The target was the tail terminator from Microbacterium, with the sequence: MSARSDLAELIAPDAPDTWEIHAHPVNLLPFDDPQTTVAVVIEQRSMTAGNTSPDGNGMPIAVELMLWVVVDGSRGDDTPDVEDLLEDAAATMIRILEPLPTHVWDGAATRDAYDNQKPAYQFTIRASGALTLEESA

The starting binder was a 119-residue nanobody (VHH), with the sequence: DVQLVESGGGLVQAGGSLRLSCAASGFTISDYNTYWGRQAPGKGREWVSGISSIGGYTAYASSVKGRFTISRDNAKNTLYLQMNNLKPEDTALYYCARRHRLEGGADYWGQGTQVTVSS

Structure prediction before any mutation:
């Protein structure tokens, strides 16, 4: 089970070809592909126990994900150019997230720095799921 | 009473086209995110395409992108799915759904309309 992987698969068909999507934390220093303009990083912030699953299988959970839209600030050099690129990327992500069926953006994109101080917007996304306790092998 | 009623399904040969309709009543369709899903016999439900309330942004499953087009007519309170270049794998019961505003997933859905694509 991975709400992160599910979100990555829902985003990918509509994301620009120059974006890389990572369903896990990554080291983005430097961007590996020189053609990449944006990295999307999806992390899980929390799990909360839910109500009884409708089908009785697994443990119902509510998941809160962090989604980062990250640009490589070293390429832009000028701060206004980097900010414009980042704002355009965030707007693009909003358009991708809004029609999704199972992953709900909370309506705020927050300016922040990703891990190695790269310019980013952080999105909070809620999803529902169930844990299967028989995972393995 | 909230209702979603699908129509426009049928039997069509591979490569053909169909346009599905979903008439909404009991709510204003543009106030909610809405989507099409499908369920093939013996398989789980699959999301096909969605359209957002604000902005009318659209998204598609990779299996249908480039072939299907979702749209909405607010004056008729109706959601549409134009399906082109149909394949036998598209055979399924197609349903429309209203997305729950806060939790995701559907809070209302229709009974569906059958689409059968012959080879």
């Amino acid at each position: 089970m991975s709400a992160r992987s599910d979100l990555a698969e829902l985003i990918a068909p509509d994301a620009p070809d120059t974006w890389e999507i990572h369903a896990h934390p990554v080291n983005l220093l430097p961007f590996d592909d020189p053609q990449t303009t944006v990295a999307v990083v999806i992390e899980q912030r929390s799990m909360t126990a839910g109500n009884t699953s409708p089908d009785g299988n697994g443990m119902p959970i509510a998941v809160e994900l962090m989604l980062w839209v990250v640009v490589d600030g070293s390429r832009g050099d000028d701060t206004p150019d980097v900010e414009d690129l980042l704002e355009d990327a965030a707007a693009t992500m909003i358009r991708i997230l809004e029609p999704l069926p199972t992953h709900v953006w909370d309506g705020a994109a927050t300016r922040d720095a990703y891990d190695n101080q790269k310019p980013a917007y952080q999105f909070t996304i809620r999803a529902s799921g169930a844990l299967t306790l028989e995972e393995s092998a | 009473d909230v209702q979603l009623v699908e129509s426009g399904g049928g039997l069509v040969q591979a490569g053909g086209s169909l346009r599905l309709s979903c008439a909404a009543s009991g709510f204003t369709i543009s106030d909610y995110n809405t989507y099409w899903g499908r369920q093939a016999p013996g398989k789980g439900r699959e999301w096909v395409s969605g359209i957002s309330s604000i902005g009318g942004y659209t998204a598609y499953a990779s299996s249908v992108k480039g072939r299907f087009t979702i749209s909405r007519d607010n004056a008729k309170n109706t959601l549409y799915l134009q399906m082109n270049n149909l394949k036998p794998e598209d055979t399924a019961l197609y349903y429309c759904a209203r997305r729950h505003r806060l939790e995701g997933g559907a809070d209302y859905w229709g009974q569906g309309t059958q689409v059968t694509v012959s080879s």

The site centred on a target loop bearing P99, L100, P101 and V104, flanked by the helical residues R95, E98, L10, P13 and D14. Numbering ran sequentially along each chain and followed no antibody scheme. All structures and binding effects were computed rather than measured, and may be in error.

In the starting complex, binder N33 and Y35 in CDR1 respectively hydrogen-bonded to the backbone of target E98 and rested on target P101. In CDR2, S52, Y57 and A59 together covered target R95, E98 and P99. Framework W47 lay against target L10 and P101, while S62 and K65 met target P13, with K65 also forming a salt bridge to target D14. In CDR3, R99 and G105 hydrogen-bonded to the backbone of the target loop. Each replacement was made in the best design so far, termed the template.

The CDR2 replacement A59N lowered predicted affinity. The alanine had sat against target P99, and the asparagine design could not be placed reliably on the target. A larger, polar side chain may have fitted poorly beside the proline ring.

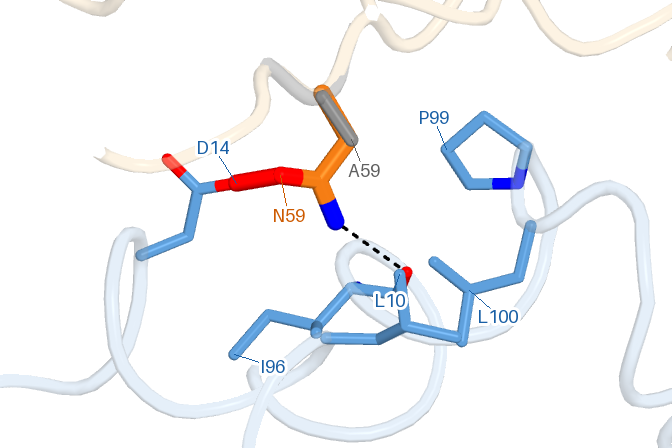
A59N is shown with the old side chain in gray, the new one in orange, and target L10, D14, I96, P99 and L100 in blue. Dashes in these pictures mark polar contacts in a single prediction; the text goes by what most predictions agree on, which may be fewer bonds.

With L102Y in CDR3, the design scored level with the template, which was retained. The leucine only grazed target V104, and the tyrosine made similarly marginal contact with target V104 and R126, so the added ring apparently found little to bury itself against.

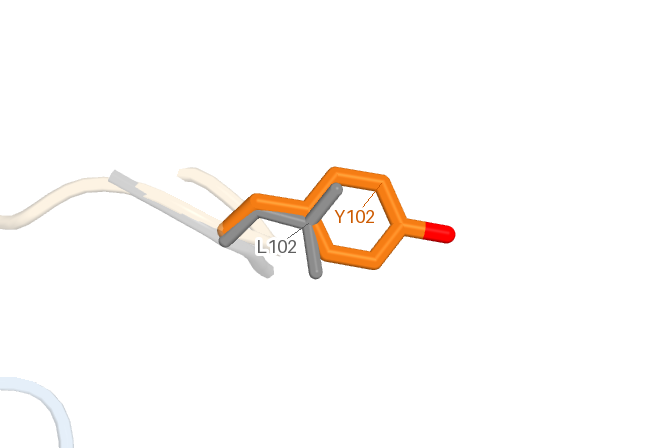
L102Y is shown with no target residue near enough to be drawn.

G104I increased predicted affinity. The binder glycine had only skirted target P101, T102 and V104, whereas isoleucine settled against target V104, R126 and A127, probably burying surface that glycine left uncovered. Nearby, binder R101 gained a salt bridge to target E98, and binder L102 a backbone hydrogen bond to target R126. The hydrogen bonds from binder K65 and G105 were lost, as was the contact of binder R99 with target V104, so the benefit may have reflected a reseating of CDR3 as well as the new side chain. This design became the template.

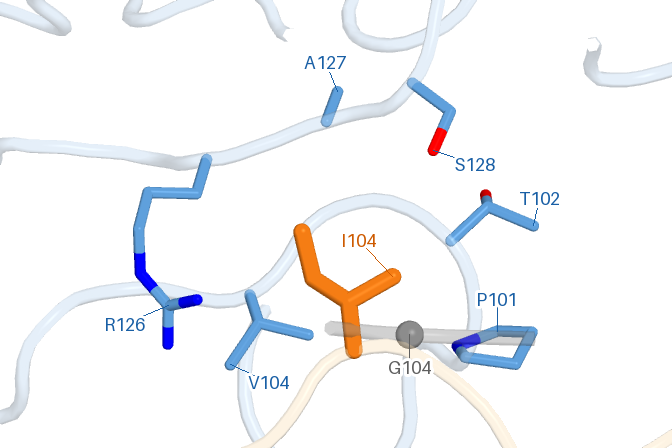
G104I is shown among target P101, T102, V104, R126, A127 and S128.

R101K was strongly disfavored by the calculation. The arginine had paired with target E98, and with lysine no dependable binding arrangement emerged. Since the positive charge was preserved, the reach of arginine or the hydrogen-bonding geometry of its guanidinium group probably mattered.

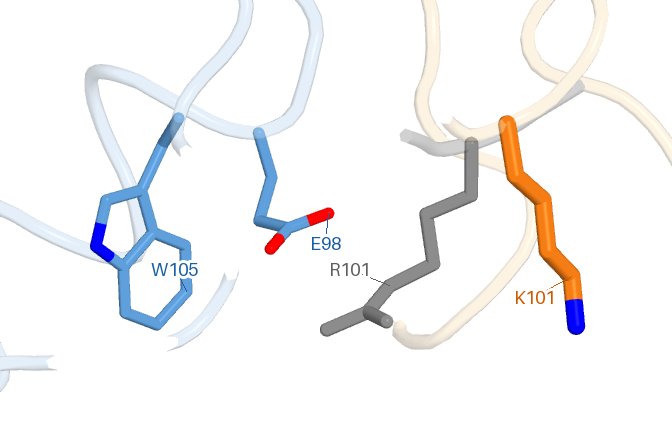
R101K is shown beside target E98 and W105.

N33Y left predicted affinity essentially unchanged and was not kept. The asparagine's hydrogen bond to the backbone of target E98 gave way to one with target P99, and the ring lay against target P99 and P101. Binder R99 and L102 gained contacts while Y35, S52 and K65 lost some, suggesting a roughly even exchange.

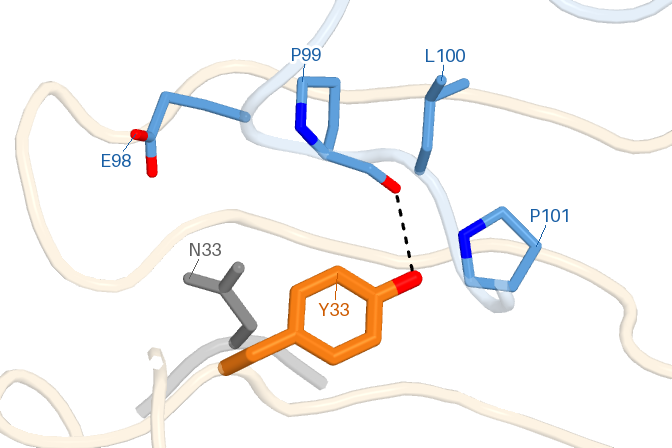
N33Y is shown against the target segment from E98 to P101.

The R99L design scored about the same as the template and was set aside. Leucine preserved the arginine's contact with target P101 but could not supply its hydrogen bond to the backbone of target L100. New contacts between binder L102 and target W105 and G107 may have compensated.

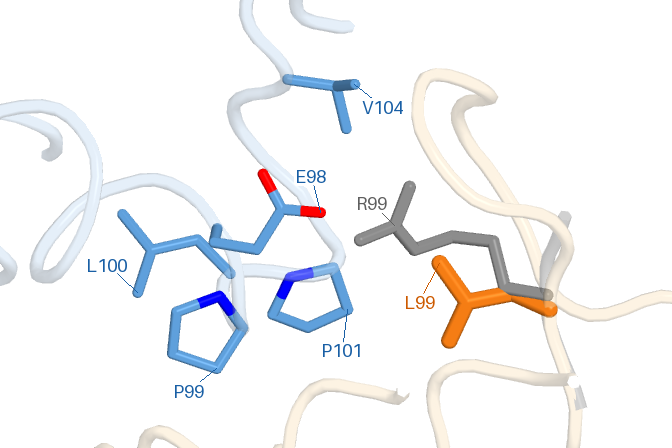
R99L is shown with target E98, P99, L100, P101 and V104.

The modelled interaction became stronger with L102F, and the replacement was carried forward. Phenylalanine kept the backbone hydrogen bond to target R126 and spread over target W105, D106 and G107. Binder G105 also regained its backbone bond to target P101, although binder Y57 lost contact with target P99. The flat ring appeared to suit this stretch of loop. Tyrosine had brought no gain here, but it was tested before G104I, which may have positioned CDR3 to use an aromatic residue; an effect of the hydroxyl could not be excluded.

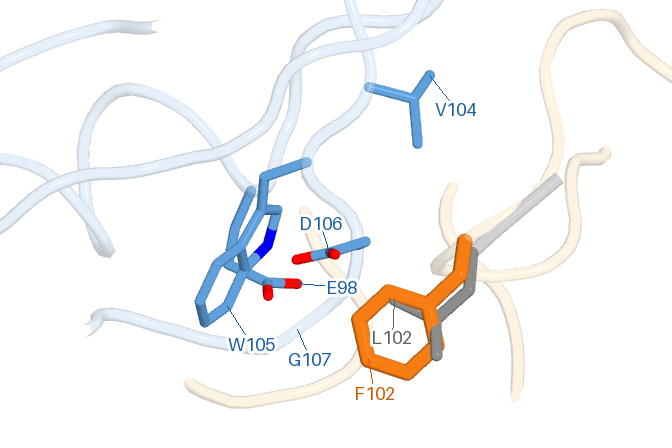
L102F is shown alongside target E98, V104, W105, D106 and G107.

Predicted affinity fell sharply with I104H. The isoleucine had fitted against target V104, R126 and A127, whereas the histidine design yielded no trustworthy complex. A polar, planar imidazole was presumably a poor substitute for an aliphatic group on this patch.

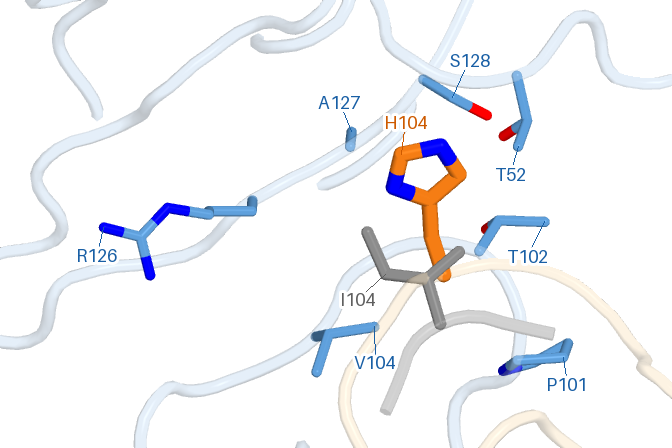
I104H is shown with nearby target residues, including V104, R126, A127 and S128.

S52R scored far below the template. The binder serine had lain close against target E98 and P99, and the placement of the arginine design was uncertain. Although the nearby glutamate offered an opposite charge, there was probably too little room for so long a side chain.

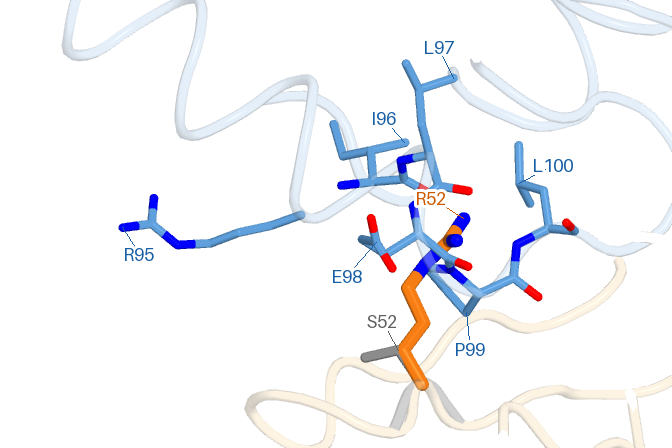
S52R is shown with the variant superimposed on the earlier design's pose, beside target R95 to L100.

Y35W weakened the modelled interaction. Both aromatic residues rested on target P101, but with tryptophan, binder G105 lost its backbone bond to that proline while binder R99 gained contact with target V104. The bulkier indole may have disturbed the neighbouring CDR3.

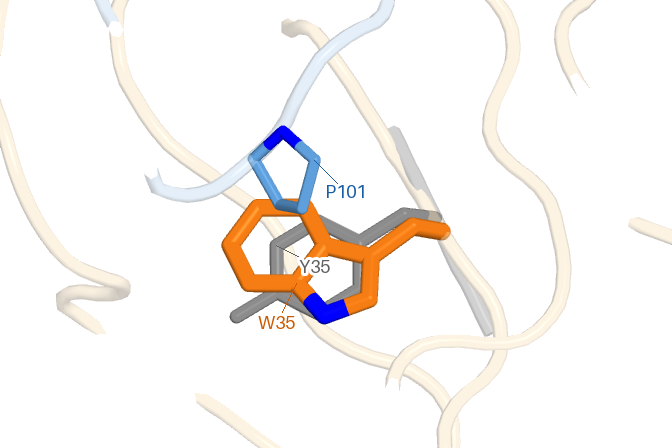
Y35W is shown next to target P101.

R99V caused a large decrease in predicted affinity. Valine still touched target P101 but lacked the hydrogen bonds that arginine made in this template to the backbone of target E98 and L100. The salt bridge from binder R101 also disappeared, along with the contacts of binder F102 with target D106 and G107. Because leucine had been tolerated earlier, these wider losses may explain the size of the decrease better than the missing hydrogen bonds alone.

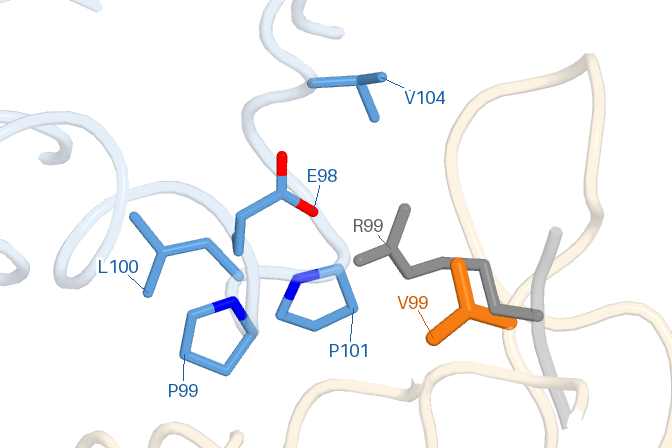
R99V is shown near target E98, P99, L100, P101 and V104.

The calculation heavily disfavored R101G. The salt bridge to target E98 vanished, and glycine made no lasting contact in its place, while binder R99 shifted its packing from target P101 to V104. Loss of the ion pair was the likeliest cause, perhaps compounded by a more flexible loop.

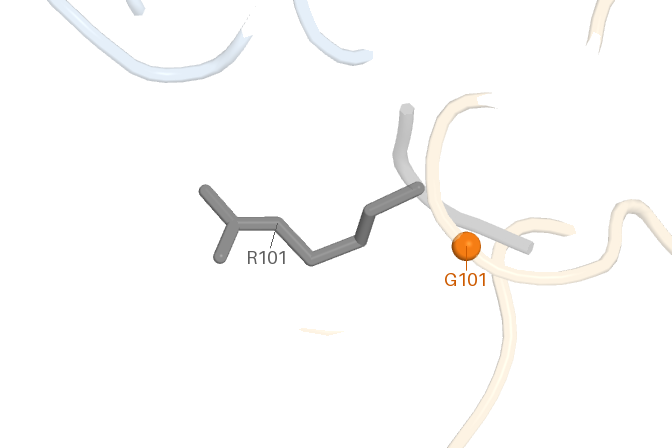
R101G is shown with the old binder superimposed on the new pose and no target residue within drawing range.

R101N likewise scored far below the template. The short, neutral asparagine did not engage target E98 or hold any other steady contact. Binder Y57 recovered its contact with target P99, but binder G105 lost its bond to target P101. Polarity alone seemed unable to replace the arginine's salt bridge.

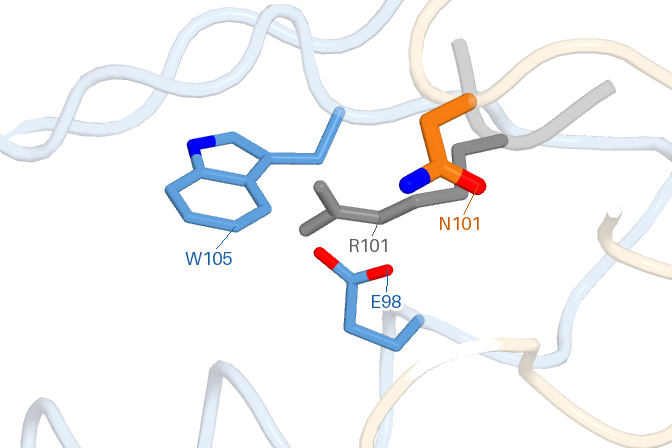
R101N is shown with target E98 and W105.

Predicted affinity rose with A106F, which entered the template. The binder alanine had made no consistent contact, whereas phenylalanine reached target P101. Binder Y35 also gained packing against target P99 and hydrogen bonds to the backbone of target P99 and L100. In exchange, binder W47 lost contact with target L100, and both the packing of binder R99 and the bond from binder G105 to target P101 were lost. Aromatic rings often associate favorably with proline, and this pairing, together with the closer engagement of Y35, plausibly outweighed the losses.

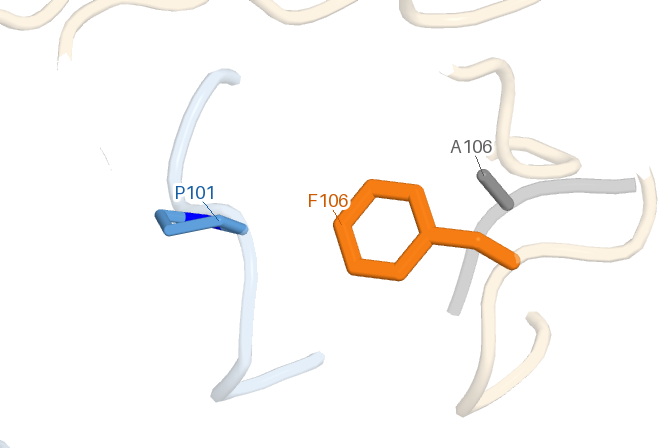
A106F is shown beside target P101.

With E103F, the modelled interaction became much weaker. The glutamate had only brushed target V104 and R126, and phenylalanine found no stable partner, so direct contacts did little to explain the result. However, binder R101 lost its salt bridge and binder F102 lost contact with target W105 and D106, suggesting that the glutamate helped to keep its neighbours in place.

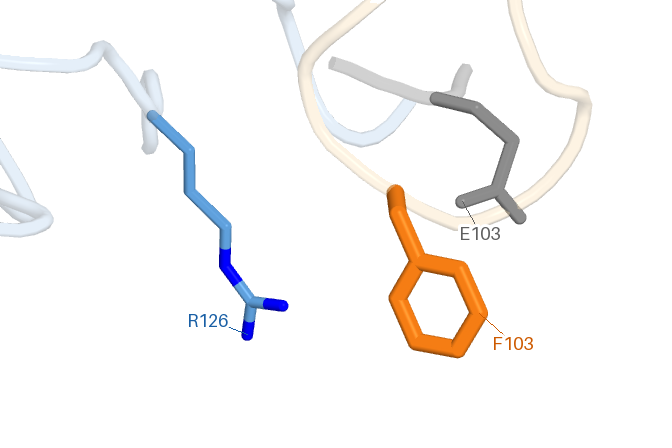
E103F is shown near target R126.

R99L, now made in the template containing F102 and F106, decreased predicted affinity. Here the arginine hydrogen-bonded to the backbone of target L100 and P101 and lay against target V104, while leucine scarcely reached P101. Binder Y35 also lost its bond to target L100. The contrast with the earlier neutral result suggested that the cost of removing this arginine depended on the surrounding residues.

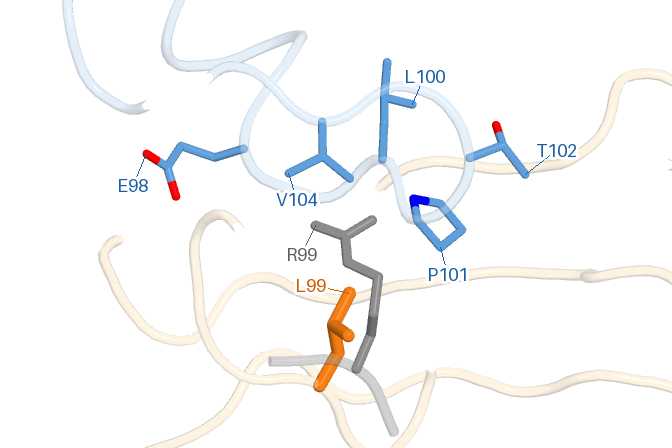
R99L is shown among target E98, L100, P101, T102 and V104.

I104V made no appreciable difference to predicted affinity, and isoleucine was retained. The binder valine met the same target residues, V104, R126 and A127, so a slightly smaller branched aliphatic group appeared sufficient.

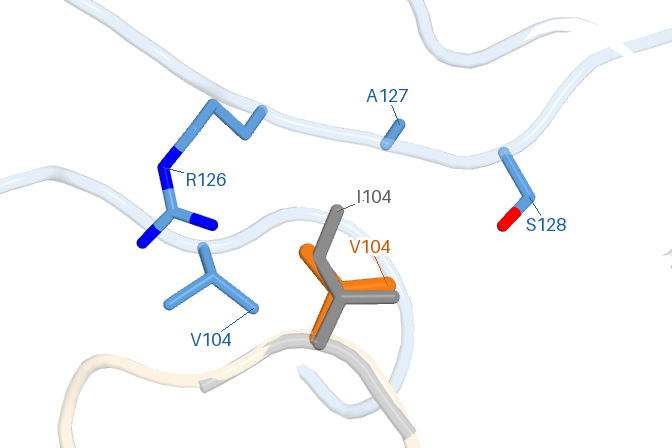
Binder I104V is shown against target V104, R126, A127 and S128.

When R101G was repeated in the template containing F106, predicted affinity again fell steeply. Glycine offered nothing in place of the salt bridge to target E98. Binder Y35 also lost its bond to target P99, and binder F102 and I104 lost contact with target W105 and V104, respectively. The arginine thus seemed to steady the interface beyond its own point of contact.

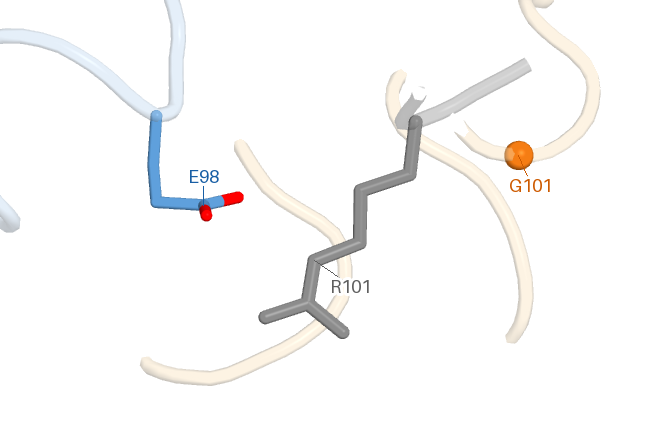
R101G is shown with target E98.

The best design combined G104I, L102F and A106F. It scored far above the starting nanobody, although its interface was predicted with only moderate confidence. Its sequence was: DVQLVESGGGLVQAGGSLRLSCAASGFTISDYNTYWGRQAPGKGREWVSGISSIGGYTAYASSVKGRFTISRDNAKNTLYLQMNNLKPEDTALYYCARRHRFEIGFDYWGQGTQVTVSS

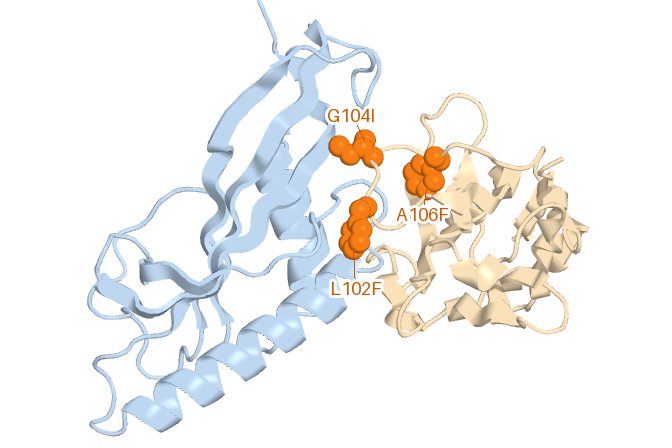
The whole final complex is shown with the target in pale blue, the binder in pale orange and the side chains that differ from the start as orange spheres.

Overall, the predictions favored a binder whose CDR3 combined hydrophobic packing with well-placed arginines. The packing came from isoleucine or valine at binder position 104 against target V104, R126 and A127, phenylalanine at 102 across target W105 to G107, and phenylalanine at 106 on target P101. Binder R101, paired with target E98, was the most consistent requirement, since lysine, asparagine and glycine were all strongly disfavored. Arginine was also preferred at binder position 99, where it bonded to the target backbone, once the surrounding phenylalanines were present.

Outside CDR3, the calculation favored tyrosine over tryptophan at binder position 35 and small residues at 52 and 59, close to target P99. Binder W47, Y57 and K65 contributed contacts but were never varied, and position 33 accepted either asparagine or tyrosine. The predictions argued against larger side chains at 52 and 59, histidine at 104, and phenylalanine in place of binder E103. Added bulk was favored only where it reached target surface and left the salt bridge to target E98 in place.